# Mutating an antibody Fv against a Streptomyces acyl carrier protein

The target is an acyl carrier protein from Streptomyces varsoviensis. Proteins of this family hold growing acyl chains during fatty acid and polyketide synthesis.

The site spans short helical stretches and their connecting loops, where many acidic side chains mix with small hydrophobic ones. Nothing here has been assayed: the structures and all effects on binding come from a model.

Target sequence: MVRDDIVDLMVSTFEVAPDDIRDDAGLEELGLDSMAQVELADRVGATLGLDIPEEEFTGNSTLGDIVEAVQRRQERQKEARSS

Starting Fv: VH: DVQLQESGPSLVKPSQTLSLTCSVTGDSISSGKWSWIRKFPGNRLEYMGYVTGAGYTFYNPSLKSRISITRDTSKNQYYLDLNSVTTEDTATYYCANLGRIYWGQGTLVTVSA VL: DIVLTQSPATLSVTPGNSVSLSCRASQSVSKYVHWYQQKSHESPRLLIKAASTLVSGIPSRFSGSGSGTDFTLSINSVETEDFGMYFCQQILKKPRTFGGGTKLEIK

In silico complex, binder last:
């Protein structure tokens, strides 16, 4: 699922401790600076086959915000292909 | 291609500050988490902390306020300062980026009168 | 801190035989254990991520299993280059902590 894929990247590539991960956690609070957030957006997009603007992954965004934004983009992509 | 190299004194006196440098080639330290890890005599490993390219830090509480990890992105180096050392700080010190699976070769630092 | 206890402390094996190394955590760490190999005068080498994921470039004779508090590293048909120290590491909670190690040596 989208959340699991994002969490796996955060843990494996960005060294985020899984115990610190909650949907209300801010990305900077998790130790992801602005450059890391751009890199995370790029890797999430590559993993899921989505074009995710870097602006979706800002320092004030929470994990929950990011998951919702990515899920909306994924749903739009599925609907376009079904139409 | 990517190389992490520790440098600094091999002998430090008790109560002094242990200062080490990690020089990174083949990748930029402007992003990622750049860590220090030490191995004591008897093979016990301890994760000490990290600094990010932006200067954000985490320190192991066991080191309290004795530890400082800093970086200089223009030199592509990051640093360990461990204050008020005792003989119990004798160890091999490694620099590492665990997310990118980079390790330095390690440097033995002995704390002795 | 989460304490990891590795057993046995030393394991003697004849090349060609298989072995299993144990790591037990003081509290549940889910799947969040890594396994490292360290040979004399070398830095640690990551073998297994998250209990069971083999790192790219590591021989397939290495495998990991377990979750919660009990974890196992298995080496199928030990080769001479496999002798050395093996450490488990939990990555669930900061600070990351390591086990005390198992020395794998020739019998």
């Amino acid at each position: 699922m989208v959340r699991d894929d994002i969490v796996d990247l955060m843990v494996s590539t960005f060294e985020v401790a899984p115990d610190d991960i909650r949907d209300d956690a801010g990305l900077e609070e998790l130790g992801l600076d602005s450059m890391a957030q751009v890199e995370l957006a790029d890797r999430v997009g590559a993993t899921l086959g989505l074009d995710i603007p870097e602006e979706e992954f800002t320092g004030n965004s929470t994990l929950g915000d990011i998951v919702e934004a990515v899920q909306r983009r994924q749903e739009r992509q599925k609907e376009a292909r079904s139409s | 291609d990517v190389q992490l190299q520790e440098s600094g004194p091999s002998l430090v006196k008790p109560s002094q500050t242990l200062s080490l440098t990690c020089s990174v080639t083949g990748d930029s330290i402007s992003s990622g988490k750049w860590s220090w890890i030490r191995k004591f005599p008897g093979n016990r490993l301890e994760y000490m902390g990290y600094v990010t390219g932006a200067g954000y830090t985490f320190y192991n509480p066991s080191l309290k306020s004795r530890i400082s990890i800093t970086r200089d992105t223009s030199k592509n180096q990051y640093y360990l300062d461990l204050n008020s050392v005792t003989t119990e700080d004798t160890a091999t010190y490694y620099c590492a980026n665990l997310g990118r699976i980079y390790w330095g070769q390690g440097t033995l630092v002995t704390v002795s009168a | 801190d989460i304490v990891l206890t590795q057993s046995p402390a030393t394991l003697s094996v004849t090349p060609g035989n298989s072995v299993s190394l144990s790591c037990r955590a003081s509290q549940s760490v889910s799947k969040y254990v890594h396994w490292y190999q360290q040979k004399s005068h070398e830095s640690p080498r990551l073998l297994i991520k998250a209990a069971s994921t083999l790192v790219s470039g590591i021989p397939s004779r290495f495998s990991g299993s377990g979750s919660g508090t009990d974890f196992t590293l298995s080496i199928n048909s030990v080769e001479t280059e496999d002798f050395g120290m093996y450490f488990c590491q939990q990555i669930l909670k900061k600070p990351r902590t390591f086990g005390g190690g198992t020395k794998l040596e020739i019998k």

HC and LC denote the binder's heavy and light chains, each numbered sequentially. Every variant is built on the incumbent, the best design so far, and compared with it.

## LC p.Tyr32Asp

The interface after LC p.Tyr32Asp is predicted to be far less stable. In the starting design, this CDR-L1 tyrosine rests against target Val11 and Pro18, whereas the variant cannot be placed with confidence. Aspartate probably fails to cover that hydrophobic patch, and it brings negative charge to an acidic surface. Tyrosine stays.

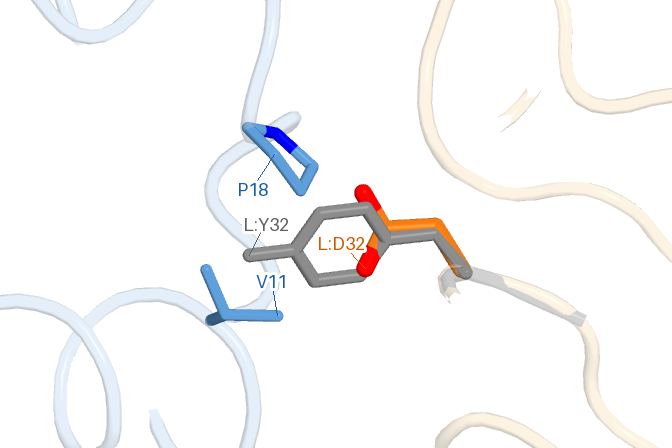
LC p.Tyr32Asp laid onto the earlier pose, with the old side chain gray, the new one orange and target Val11 and Pro18 blue. The close-ups each come from a single predicted structure, whose polar contacts are dashed; the description keeps to bonds found in a majority of the models.

## HC p.Gly99Ala / LC p.Tyr32Ser

With HC p.Gly99Ala / LC p.Tyr32Ser, computed binding comes out much weaker than for the incumbent. HC Gly99, in CDR-H3, hydrogen bonds to target Glu15 through its backbone, and LC Tyr32 covers target Val11 and Pro18. The variant has no reliable pose. An added methyl could crowd the loop, or serine could leave the hydrophobic patch bare, but the effects cannot be separated. Both mutations are dropped.

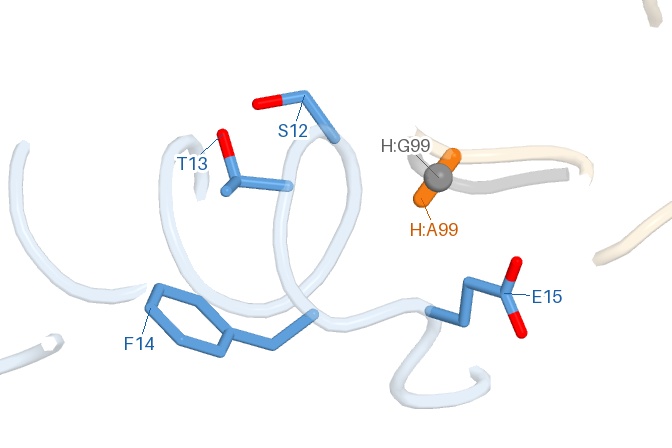
HC p.Gly99Ala superposed on the earlier pose, beside target Ser12, Thr13, Phe14 and Glu15.

## HC p.Ser30Gln

With HC p.Ser30Gln, the binder is predicted to grip the target better. The CDR-H1 serine lies against target Met35, while the longer glutamine only brushes Met35 and Asp33. These contacts do not explain the gain. The variant becomes the incumbent.

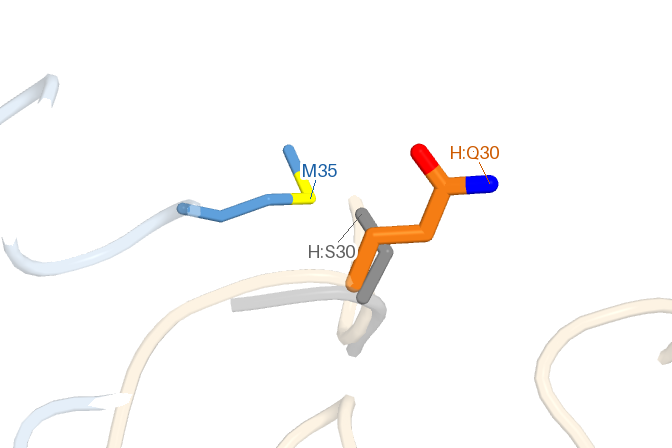
HC p.Ser30Gln with target Met35.

## HC p.Gly99Tyr

Against the target, the HC p.Gly99Tyr variant is expected to perform far worse than the incumbent. The pose that lets the glycine backbone bond to target Glu15 gives way to an uncertain one. Glycine fits tight spaces and adopts backbone angles that other residues resist, and this loop probably relies on one of those properties. Glycine is kept.

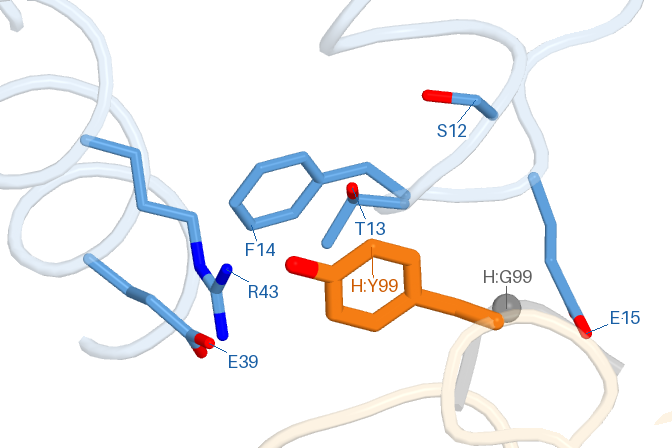
HC p.Gly99Tyr overlaid on the earlier pose, among target Ser12 to Glu15, Glu39 and Arg43.

## HC p.Tyr50Gln / HC p.Ala54Val

The modelled interface after HC p.Tyr50Gln / HC p.Ala54Val is much less stable. Both positions are in CDR-H2, where Tyr50 grazes target Gly31 and Ala54 sits against target Asp33, hydrogen bonding to it through the backbone. No dependable placement emerges for the variant. Branched valine may disturb that bond, or the lost ring may have supported the loop. Neither is tested alone, and neither is kept.

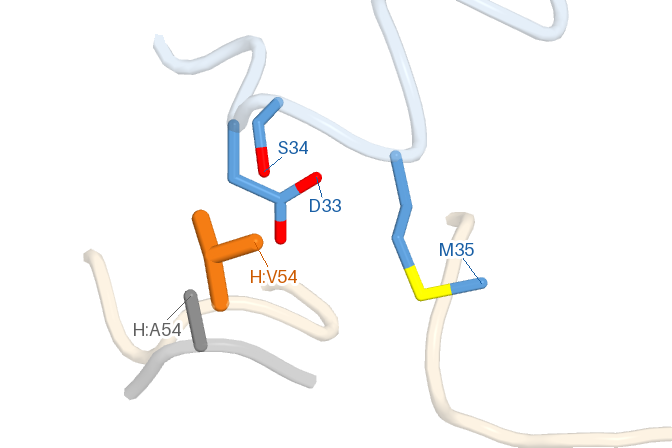
HC p.Ala54Val set on the earlier pose, near target Asp33, Ser34 and Met35.

## LC p.Leu92Ile

With LC p.Leu92Ile, predicted binding is about equal to the incumbent's. This CDR-L3 leucine touches target Pro18 and Asp19, and its backbone hydrogen bonds to that of Asp19. Isoleucine keeps the bond and the proline contact but loses the packing against Asp19. Elsewhere, LC Arg96 gains a salt bridge to target Glu15. The two isomers appear to serve similarly here, and leucine remains.

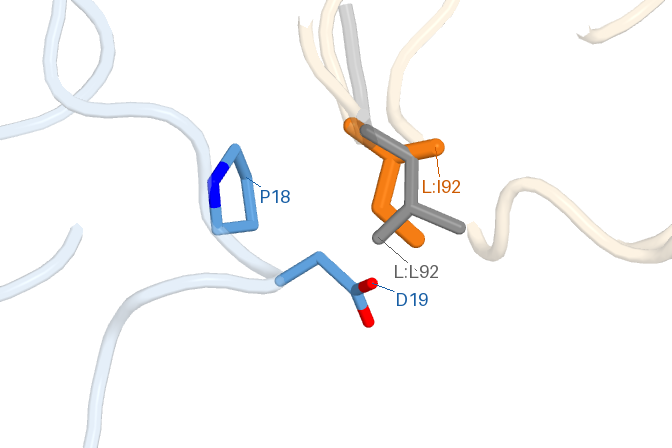
LC p.Leu92Ile beside target Pro18 and Asp19.

## HC p.Tyr56Met / LC p.Leu92Tyr

With HC p.Tyr56Met / LC p.Leu92Tyr, the modelled grip on the target improves. In CDR-H2, Tyr56 hydrogen bonds to target Glu28 and lies against Gly31 and Asp33. Methionine gives up the bond and settles against all of these residues, perhaps because its flexible chain follows the surface more closely.

LC Tyr92 retains leucine's contacts and adds a hydrogen bond to target Asp19, and the bridge from LC Arg96 to target Glu15 appears again. This comparison cannot divide the credit, and both mutations enter the incumbent.

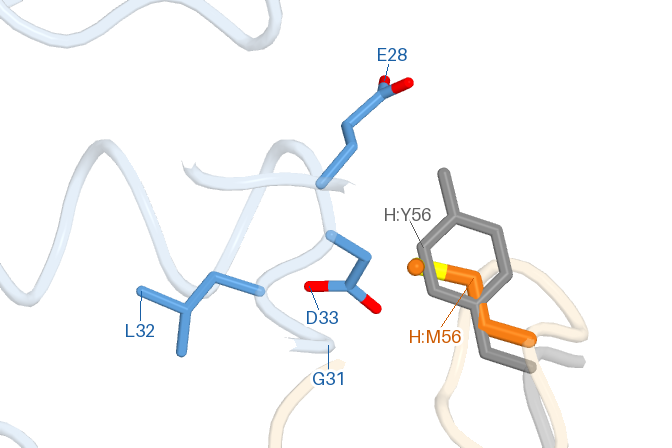
HC p.Tyr56Met against target Glu28, Gly31, Leu32 and Asp33.

## HC p.Gln30Thr

The HC p.Gln30Thr variant is predicted to perform on par with the incumbent. Glutamine skims target Asp33 and Met35, and threonine skims only Met35. Such marginal contact suggests that glutamine's reach is not essential, though it leaves the earlier gain over serine unexplained. Glutamine stays.

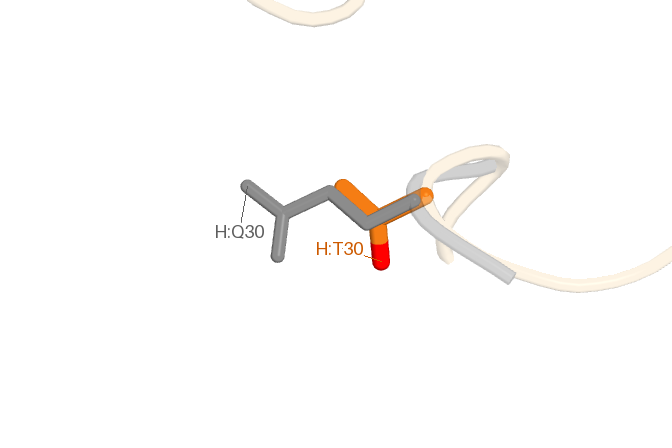
HC p.Gln30Thr, with no target residue close enough to be drawn.

## LC p.Tyr92Asp

After LC p.Tyr92Asp, the computed interface is far less stable. Tyrosine covers target Pro18 and hydrogen bonds to Asp19, but with aspartate the pose becomes doubtful. Leucine, isoleucine and tyrosine all offer the proline a nonpolar surface. Aspartate offers little and is probably repelled by target Asp19 and Asp20, so it is discarded.

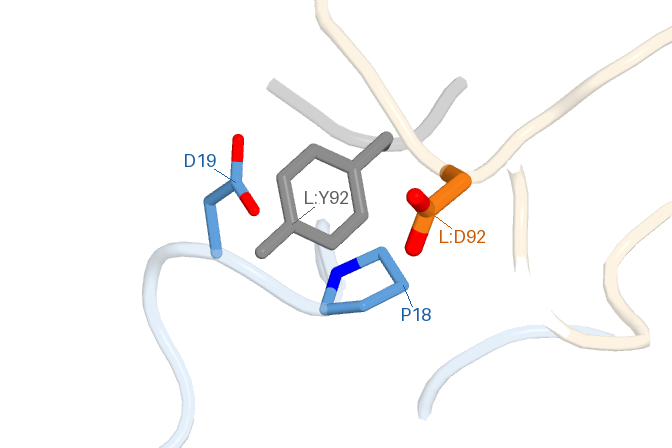
LC p.Tyr92Asp near target Pro18 and Asp19.

## HC p.Gly99Arg / LC p.Lys93Tyr

With HC p.Gly99Arg / LC p.Lys93Tyr, predicted binding falls far below the incumbent's. HC Gly99 bonds to target Glu15 and LC Lys93, in CDR-L3, leans on target Asp19, while the variant has no trustworthy pose. Arginine might seem suited to an acidic target, yet every variant lacking Gly99 fares badly, consistent with a lack of room. Losing the lysine's charge could also contribute. Neither mutation is carried forward.

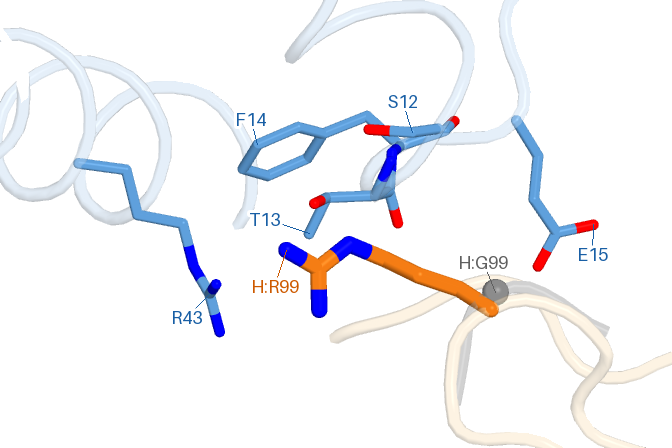
HC p.Gly99Arg placed on the earlier pose, with target Ser12 to Glu15 and Arg43.

## HC p.Ala54Asn

With HC p.Ala54Asn, the binder is expected to hold the target about as well as before. Asparagine still touches target Asp33, but alanine's backbone hydrogen bond to that residue is replaced by a bond to target Ser34. The exchange seems even, and it suggests that the position can take more bulk than alanine's. Alanine is retained.

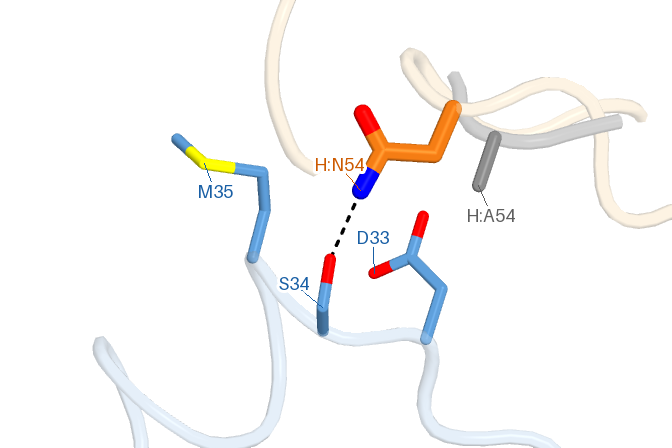
HC p.Ala54Asn beside target Asp33, Ser34 and Met35.

## HC p.Lys33Arg

In the model, the HC p.Lys33Arg variant performs level with the incumbent. This CDR-H1 lysine hydrogen bonds to the backbone of target Phe14 and Glu15 and touches Glu15 and Gly31. Arginine still lies along Glu15 and bonds to the backbone of Glu15, Leu30 and Gly31. Either long, positive side chain can apparently satisfy the carbonyls in these loops. Lysine stays.

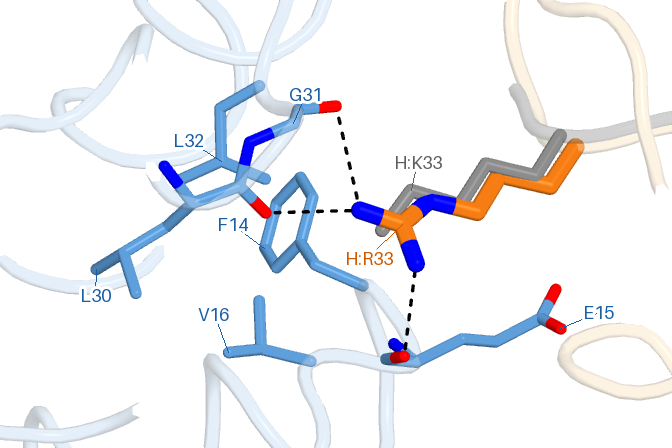
HC p.Lys33Arg among target Phe14 to Val16 and Leu30 to Leu32.

## LC p.Tyr92Leu

The interface after LC p.Tyr92Leu is predicted to be about as stable as before. Restoring leucine removes tyrosine's extra hydrogen bond to target Asp19 but preserves the backbone bond and the packing against Pro18 and Asp19. The extra bond therefore seems to add little, which points to HC Met56 as the likelier source of the earlier paired gain. The incumbent keeps Tyr92.

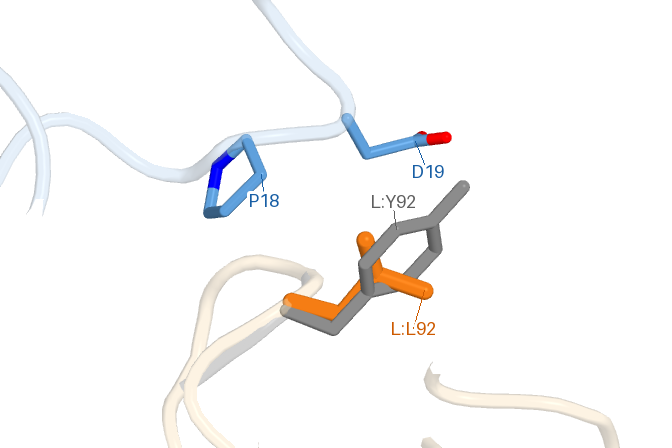
LC p.Tyr92Leu with target Pro18 and Asp19.

## LC p.Ile91Tyr

With LC p.Ile91Tyr, computed binding comes out stronger than for the incumbent. The CDR-L3 isoleucine makes only glancing contact with target Val11, Ala17 and Pro18, whereas tyrosine rests firmly against Val11. The larger ring probably fills out the hydrophobic patch that LC Tyr32 also covers. This variant is the new incumbent.

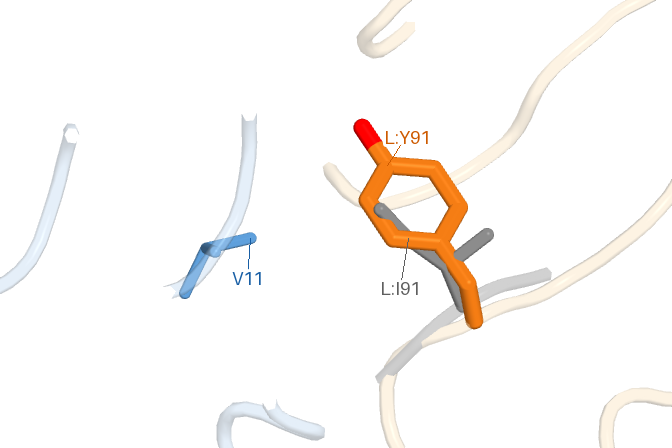
LC p.Ile91Tyr against target Val11.

## LC p.Lys94Arg / LC p.Arg96Lys

With LC p.Lys94Arg / LC p.Arg96Lys, the predicted grip is about the same. Both CDR-L3 positions keep their partners: residue 94 touches target Ala17 and forms a salt bridge with Asp20, and residue 96 bridges to target Glu15. HC Thr52 also gains packing against target Asp33. Positive charge seems to matter more than which side chain supplies it. The incumbent is unchanged.

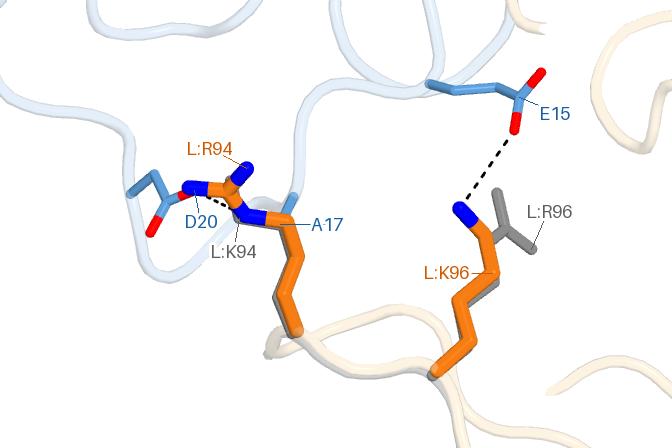
LC p.Lys94Arg / LC p.Arg96Lys with target Glu15, Ala17 and Asp20.

## HC p.Ser31Ile / LC p.Tyr32Phe

The HC p.Ser31Ile / LC p.Tyr32Phe variant is predicted to perform worse than the incumbent. In the incumbent, the CDR-H1 serine touches target Met35 and hydrogen bonds to Glu39, while isoleucine keeps only the Met35 contact. LC Phe32 covers target Val11 and Pro18 as tyrosine does. The lost bond is a plausible cause, but each mutation removes a hydroxyl and either could be responsible. Both are dropped.

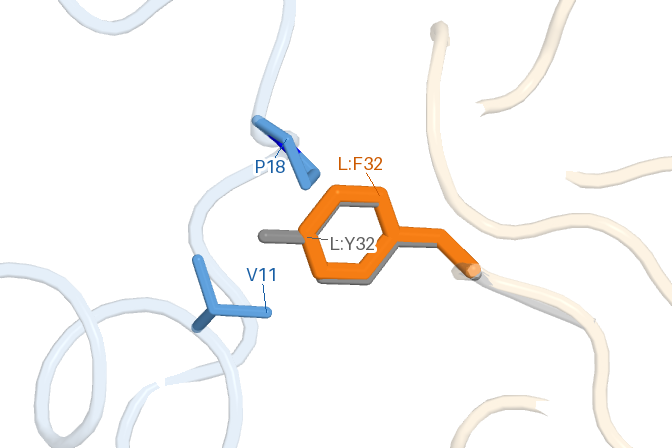
LC p.Tyr32Phe beside target Val11 and Pro18.

## HC p.Thr52Ser / LC p.Lys94Arg

After HC p.Thr52Ser / LC p.Lys94Arg, the modelled interface is roughly as stable as before. In CDR-H2, serine preserves threonine's hydrogen bond to target Asp33, and LC Arg94 keeps lysine's contact with target Ala17 and its bridge to Asp20. HC Lys33 picks up a bond to the backbone of target Gly31. Conserving the hydroxyl and the charge appears sufficient, and the incumbent stands.

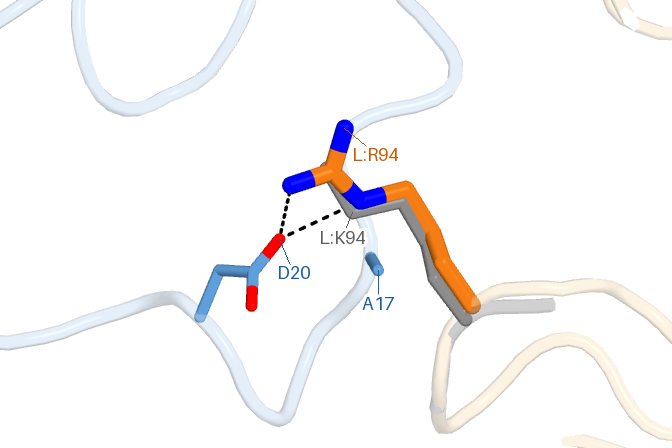
LC p.Lys94Arg near target Ala17 and Asp20.

## HC p.Leu98Asn

With HC p.Leu98Asn, predicted binding comes out far weaker than for the incumbent. This CDR-H3 leucine now only grazes target Glu15, while asparagine both touches it and hydrogen bonds to it. The added contact does not account for the loss. Leucine may support the loop's shape, or burying a polar amide may cost more than the bond returns. Leucine is kept.

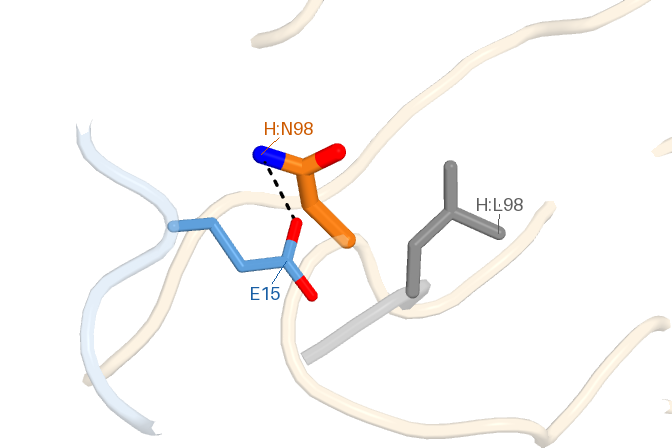
HC p.Leu98Asn beside target Glu15.

## The resulting design

The best design overall carries HC p.Ser30Gln / HC p.Tyr56Met / LC p.Ile91Tyr / LC p.Leu92Tyr. It is predicted to bind far better than the starting Fv, and its interface is modelled with confidence.

Final Fv: VH: DVQLQESGPSLVKPSQTLSLTCSVTGDSIQSGKWSWIRKFPGNRLEYMGYVTGAGMTFYNPSLKSRISITRDTSKNQYYLDLNSVTTEDTATYYCANLGRIYWGQGTLVTVSA VL: DIVLTQSPATLSVTPGNSVSLSCRASQSVSKYVHWYQQKSHESPRLLIKAASTLVSGIPSRFSGSGSGTDFTLSINSVETEDFGMYFCQQYYKKPRTFGGGTKLEIK

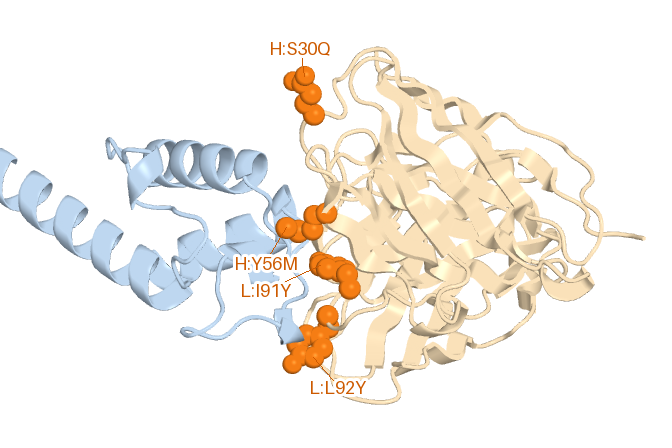
The whole final complex, with the target pale blue, the binder pale orange and the side chains that differ from the start as orange spheres.

## What this target wants from a binder

The predictions favor nonpolar cover for target Val11 and Pro18, with tyrosine at LC 32 and LC 91 and a sizeable uncharged residue at LC 92, whose backbone pairs with target Asp19. Around this patch they favor positive charge. Lysine or arginine serves at LC 94 for target Asp20, at LC 96 for Glu15, and at HC 33 for the backbone around Glu15.

Along target Glu28 to Glu39, the favored residues are methionine at HC 56, threonine or serine at HC 52, and alanine or asparagine at HC 54. Serine at HC 31, bonding to Glu39, looks worth keeping. Glutamine or threonine suits HC 30, for reasons the contacts do not reveal.

The predictions argue against aspartate at LC 32 or LC 92, against replacing HC Gly99, and against trading HC Leu98 for asparagine. An added hydrogen bond does not by itself improve modelled binding at this site, where close fit and compatible charge appear to be better guides.